Client: How does this nanobody sit on its target, an HPr family phosphocarrier protein from an unclassified Endozoicomonas?

Target: MLTLNLSNIFLNQSAENKLEVIELIGQKMVEAGYTAEAYTLGLKMREAISSTFLGNGIAIPHGTPNTRDAVIKTGVVILQFPRGVDWGDGEKVYMAVGIAACSNEHLQILRGLTRMLGNDELCSTLAKTENPQDVIDAINSPSREPELISEQRVPERVDSNSPFALKAMASGSVCPAPEKGMLSRVFTIFNSNGMHARPGKVFVSTIKPFESRIEVRNPDKSGAFINGKSLMKLLSLGITRGTTIEVKASGPDAQEAMDALEQAISEGLAE

Starting nanobody: QVQLQESGGGLVQAGGSLRLSCAASGNTYGIGYMGWYRQAPGKEREFVAAIFSGGLTLYADSVKGRFTISRDNAKNTVYLQMNSLKPEDTAVYYCASRATLYWGQGTQVTVSS

Consultant: All structures and binding changes here are computed, not measured in the lab. Numbering runs sequentially along each chain, without an antibody scheme.

The binder's Tyr33, in CDR1, lies against target Ala36, Ala38, Asp69 and Ala70, and its backbone hydrogen-bonds to that aspartate. In CDR2, Ser53 also bonds to target Asp69, while Phe52, Leu56 and Leu58 together cover target Ala38, Leu41, Met45, Thr67 and Ala70. Framework Tyr37 and Phe47 meet target Glu37. CDR3 reaches target Ile72 and the loop at Val174 to Ala177.

Client: True or false: I31T/Y33F strengthens predicted binding.

Consultant: False; it gets weaker, so the start remains the running best. Binder Ile31 has no steady contact, whereas Tyr33 is central. The variant has no reliable pose, so contacts cannot explain the loss.

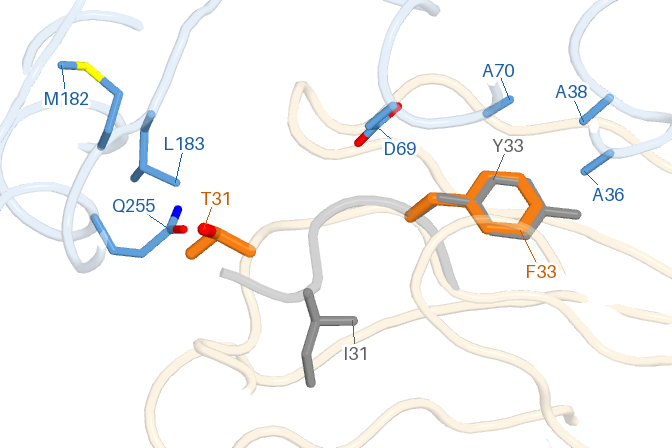
I31T/Y33F overlaid on the earlier pose near target Ala36, Ala38, Asp69 and Ala70, with old side chains gray, new ones orange and target residues blue. The close-ups each come from a single predicted structure, whose polar contacts are dashed; the description keeps to bonds found in a majority of the models.

Client: Would Y29R/Y33E/S53V be a gain or a loss?

Consultant: A large predicted loss, with no dependable pose. Binder Tyr29 originally rests on target Lys180. Plausibly, the new glutamate repels target Asp69, and valine cannot supply serine's side-chain hydrogen bond, but the swaps aren't separated.

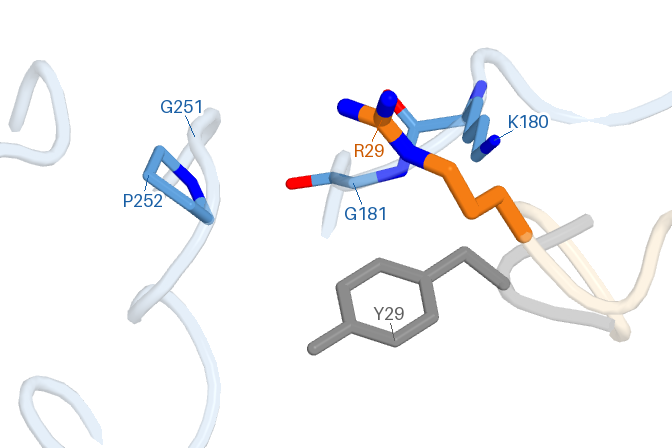
Y29R overlaid on the earlier pose, near target Lys180 and Gly181.

Client: Would you expect N27I/Y33N to destabilise the complex?

Consultant: Yes, likely by a lot, and its placement becomes uncertain. Binder Asn27 has no lasting contact, so I suspect position 33, where a small polar amide replaces a ring covering three target alanines.

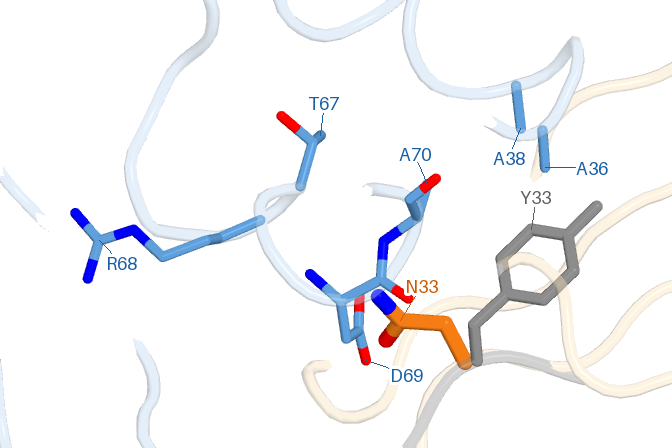
Y33N overlaid on the earlier pose, among target Ala36, Ala38, Asp69 and Ala70.

Client: For I31N/A99G, which way does binding move?

Consultant: Upward: predicted binding improves, making this the running best. Binder position 31 still has no steady partner. In CDR3, Ala99 presses on target Ala70 and Ile72, whereas Gly99 only grazes that patch, and binder Tyr29 loses its packing on target Lys180. The contacts don't explain the gain. Glycine may let the loop settle more comfortably, but either swap could be responsible.

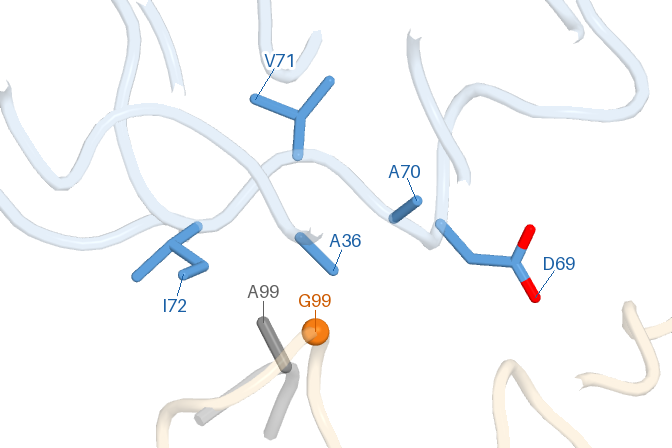
A99G beside target Ala36, Asp69, Ala70 and Ile72.

Client: With those carried forward, does Y29V/Y33K/L58Y improve binding, or is it a liability?

Consultant: It's a major predicted liability, leaving no clear pose. Beforehand, binder Tyr29 only brushes target Pro178, and Leu58 covers target Ala38 and Leu41. Burying lysine's charge against the target's alanines may be the problem, though this trial doesn't isolate it.

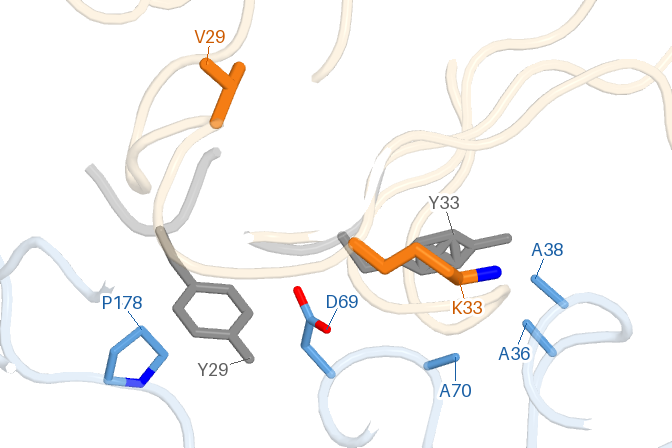
Y29V/Y33K overlaid on the earlier pose, with target Ala36, Ala38, Asp69 and Pro178.

Client: True or false: N31T/Y33F/L58Y strengthens predicted binding.

Consultant: True, it improves, and this becomes the running best. Binder Phe33 keeps tyrosine's packing and the backbone bond to target Asp69, neither of which needs the hydroxyl. Binder Tyr58 covers target Ala38 and Leu41, perhaps more fully than leucine. Binder Thr31 makes no steady contact, and Thr100 eases off target Ala36.

The binder's Thr31 and Phe33 also appear in the first trial, which loses. This design differs from that one only by L58Y/A99G, so that pair makes the difference, though their shares are unknown.

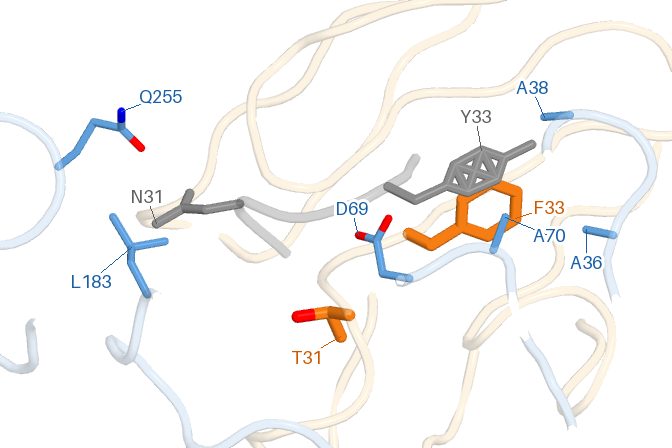
N31T/Y33F with target Ala36, Ala38, Asp69 and Ala70.

Client: On that design, would N27S/G32S/F33N be a gain or a loss?

Consultant: A large predicted loss, without a trustworthy pose. Binder Asn27 has no regular partner and Gly32 only skims target Asp69. Asparagine again replaces the central ring, suggesting that lost hydrophobic cover is costly.

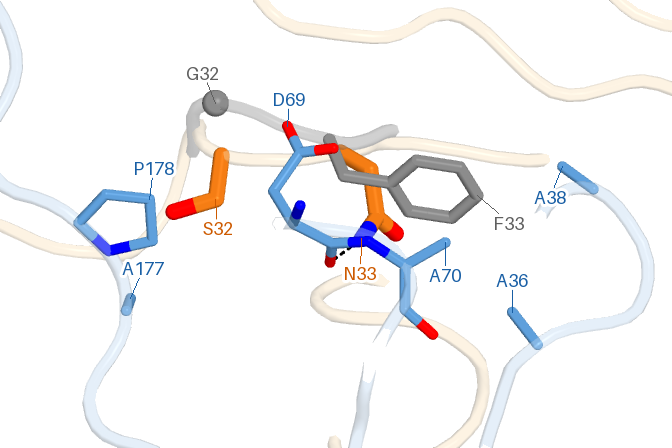
G32S/F33N with target Ala36, Ala38, Asp69 and Ala70.

Client: Would you expect T28D/L56M/T100S to destabilise the complex?

Consultant: Yes, it is likely destabilised. Binder Leu56 spans target Leu41 and Met45; methionine keeps the latter but trades the leucine for polar Asn66, possibly a poorer match. Binder Asp28 grazes target Ala177, and Ser100 brushes only target Ile72. Binder Tyr58 gains contact with target Glu37, but Phe33 loses its backbone bond.

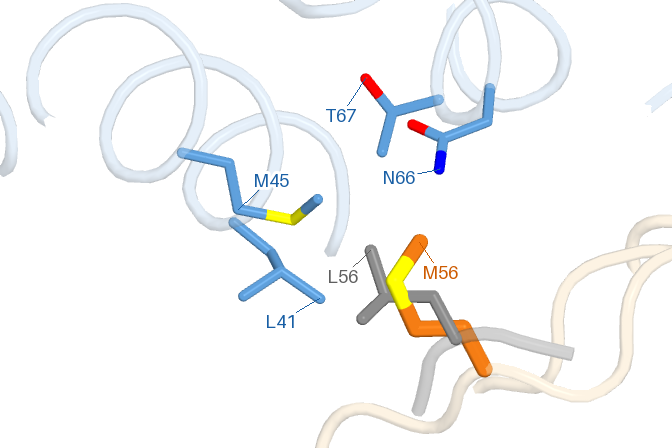
L56M with target Leu41, Met45, Asn66 and Thr67.

Client: For Y29W/L56D, what is the direction of any change?

Consultant: Downward: modelled binding deteriorates. Binder Tyr29 rests on target Glu179, while tryptophan merely grazes target Pro178. Binder Asp56 trades hydrophobic packing for a hydrogen bond to target Asn66. Target Asp69 gains a backbone bond with binder Gly99 but loses those with Phe33 and Ser53. The new contacts apparently don't compensate.

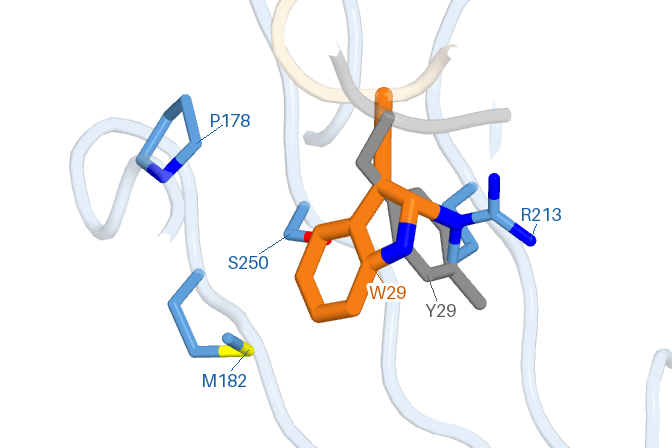
Y29W near target Pro178 and Met182, with the old binder overlaid on the new pose.

Client: Does G32K/F33K/F52D help binding, or is it a liability?

Consultant: It's a severe predicted liability, and no convincing pose emerges. Binder Phe33 and Phe52 share target Ala38 and Ala70. Replacing both rings with charges, and adding another next door, probably suits that nonpolar patch badly.

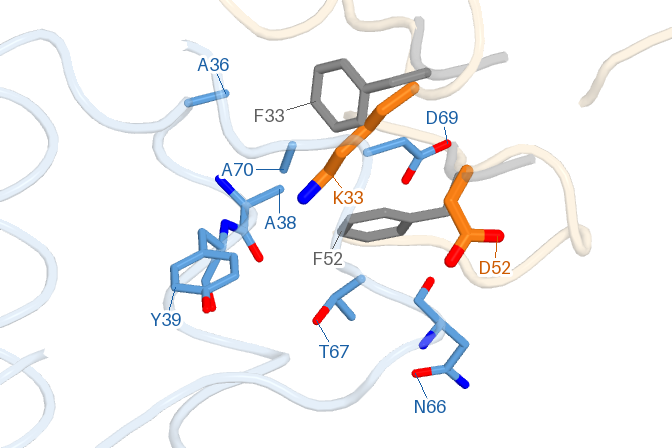
F33K/F52D overlaid on the earlier pose, near target Ala38, Thr67, Asp69 and Ala70.

Client: True or false: T28K/Y58G/L101F strengthens predicted binding.

Consultant: False; it gets far weaker, and the pose is unresolved. Binder Thr28 has no steady contact. Glycine removes the side chain covering target Ala38 and Leu41, while phenylalanine might crowd target Val174, where binder Leu101 sits. Either could contribute.

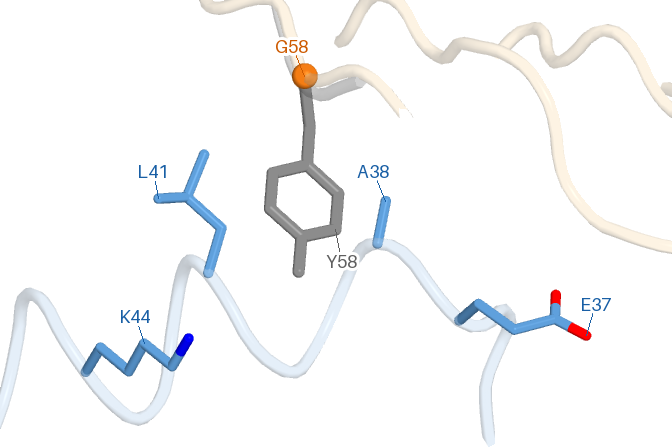
Y58G overlaid on the earlier pose, beside target Glu37, Ala38, Leu41 and Lys44.

Client: Would F33I/T100M be a gain or a loss?

Consultant: A large predicted loss, with no reliable placement. Isoleucine is hydrophobic but branched, so the target's alanines may need a flat ring. Alternatively, methionine may be too long where binder Thr100 skims target Ala36, Glu37 and Ile72.

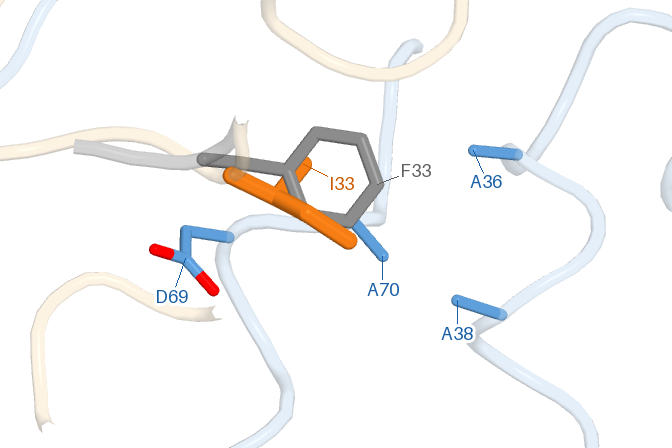
F33I overlaid on the earlier pose, among target Ala36, Ala38, Asp69 and Ala70.

Client: Would you expect R98H/G99N to destabilise the complex?

Consultant: Yes, likely severely. Binder Arg98 hydrogen-bonds to the backbone of target Cys175 and Pro176; the shorter histidine only lies against target Ala177 and Pro178. Binder Asn99 bonds to target Val71's backbone and meets Ile72, but binder Phe33 and Ser53 lose their backbone bonds to target Asp69. These CDR3 swaps seem to disturb the other loops too.

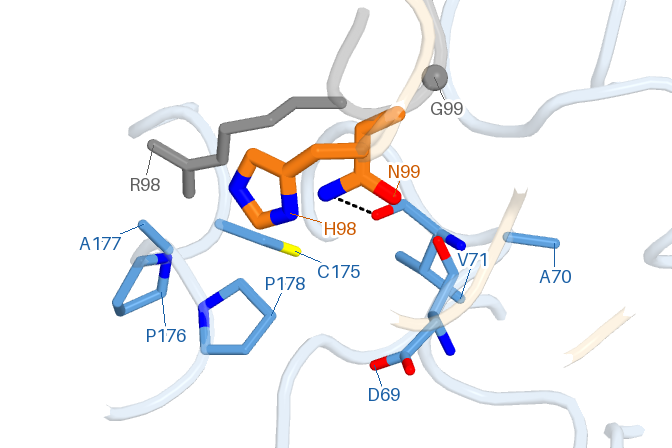
R98H/G99N with target Val71, Cys175, Pro176, Ala177 and Pro178.

Client: For T28I/Y58R, which way does binding go?

Consultant: Sharply downward in the prediction, leaving the pose uncertain. Binder Thr28 has no lasting partner, so arginine is the likelier cause: it brings charge to target Ala38 and Leu41, near the target's positive Lys44.

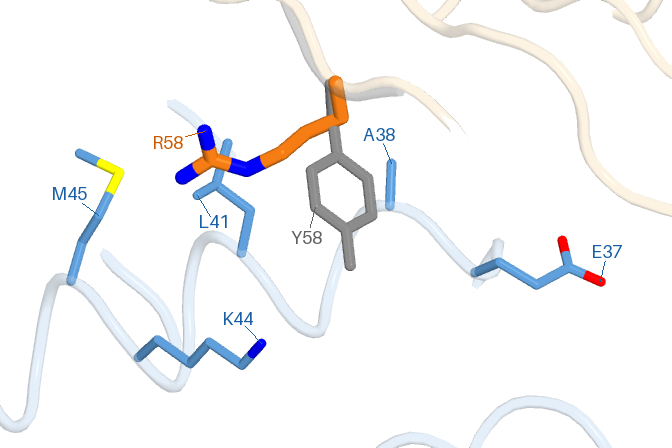
Y58R overlaid on the earlier pose, near target Ala38, Leu41 and Lys44.

Client: Does L56Y/R98F improve binding, or is it a liability?

Consultant: It's a major predicted liability, with no settled pose. Phenylalanine cannot reproduce arginine's side-chain hydrogen bonding to the target loop, and tyrosine may be too bulky against target Leu41 and Met45. Their effects can't be separated.

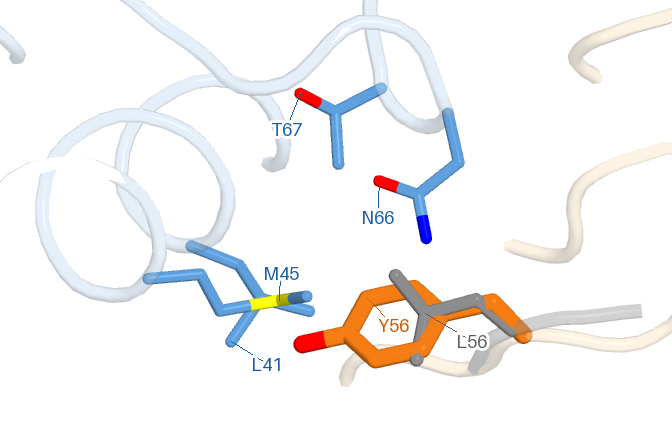
L56Y overlaid on the earlier pose, beside target Leu41, Met45, Asn66 and Thr67.

Client: True or false: T28S/L56A strengthens predicted binding.

Consultant: False; it gets much weaker. Binder Ser28 just brushes target Lys180. Binder Ala56 loses target Met45 and scarcely reaches Leu41, suggesting that a methyl group is too short to cover this helix face.

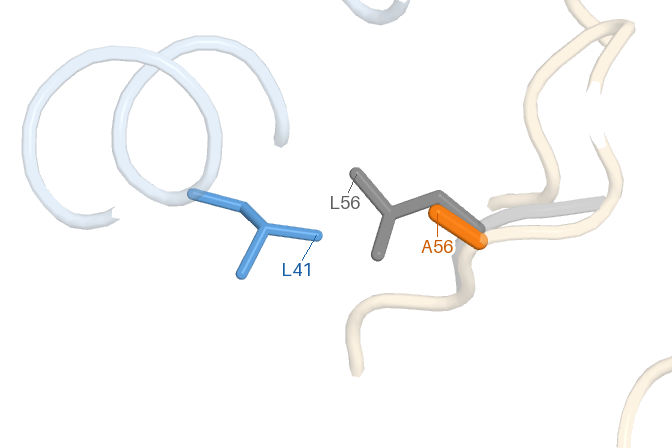
L56A beside target Leu41, with the old binder overlaid on the new pose.

Client: Which design is best overall?

Consultant: The one carrying I31T/Y33F/L58Y/A99G. Its predicted binding is far better than the start's, though confidence in the modelled interface is only moderate.

Final nanobody: QVQLQESGGGLVQAGGSLRLSCAASGNTYGTGFMGWYRQAPGKEREFVAAIFSGGLTYYADSVKGRFTISRDNAKNTVYLQMNSLKPEDTAVYYCASRGTLYWGQGTQVTVSS

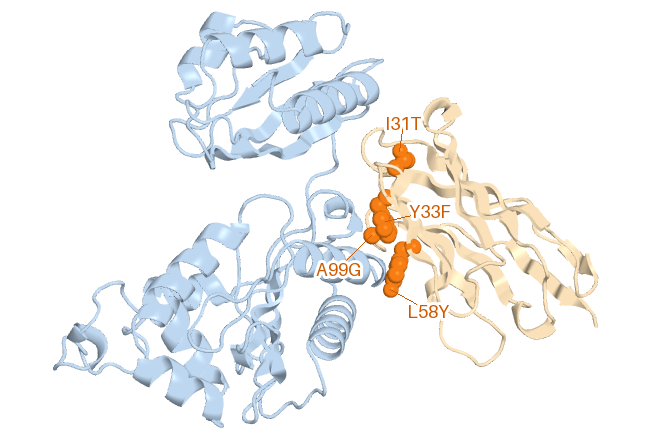
The whole final complex, with the target pale blue, the binder pale orange and side chains that differ from the start as orange spheres.

Client: What does this target want from a binder?

Consultant: The predictions favor aromatic rings at binder positions 33 and 52 over the target's alanine patch, with binder Ser53 and the backbone at 33 bonding to target Asp69. They favor binder Leu56 and Tyr58 across target Ala38, Leu41 and Met45, and binder Arg98 bonding to the backbone of target Cys175 and Pro176. The best design also has glycine at 99, keeps Leu101 against target Val174, and retains framework Tyr37 and Phe47 at target Glu37.

They disfavor variants with charged, small polar or branched residues at binder position 33, glycine or arginine at 58, or any tested replacement of Leu56 or Arg98. Because every trial combines swaps, these preferences are inferences about individual positions.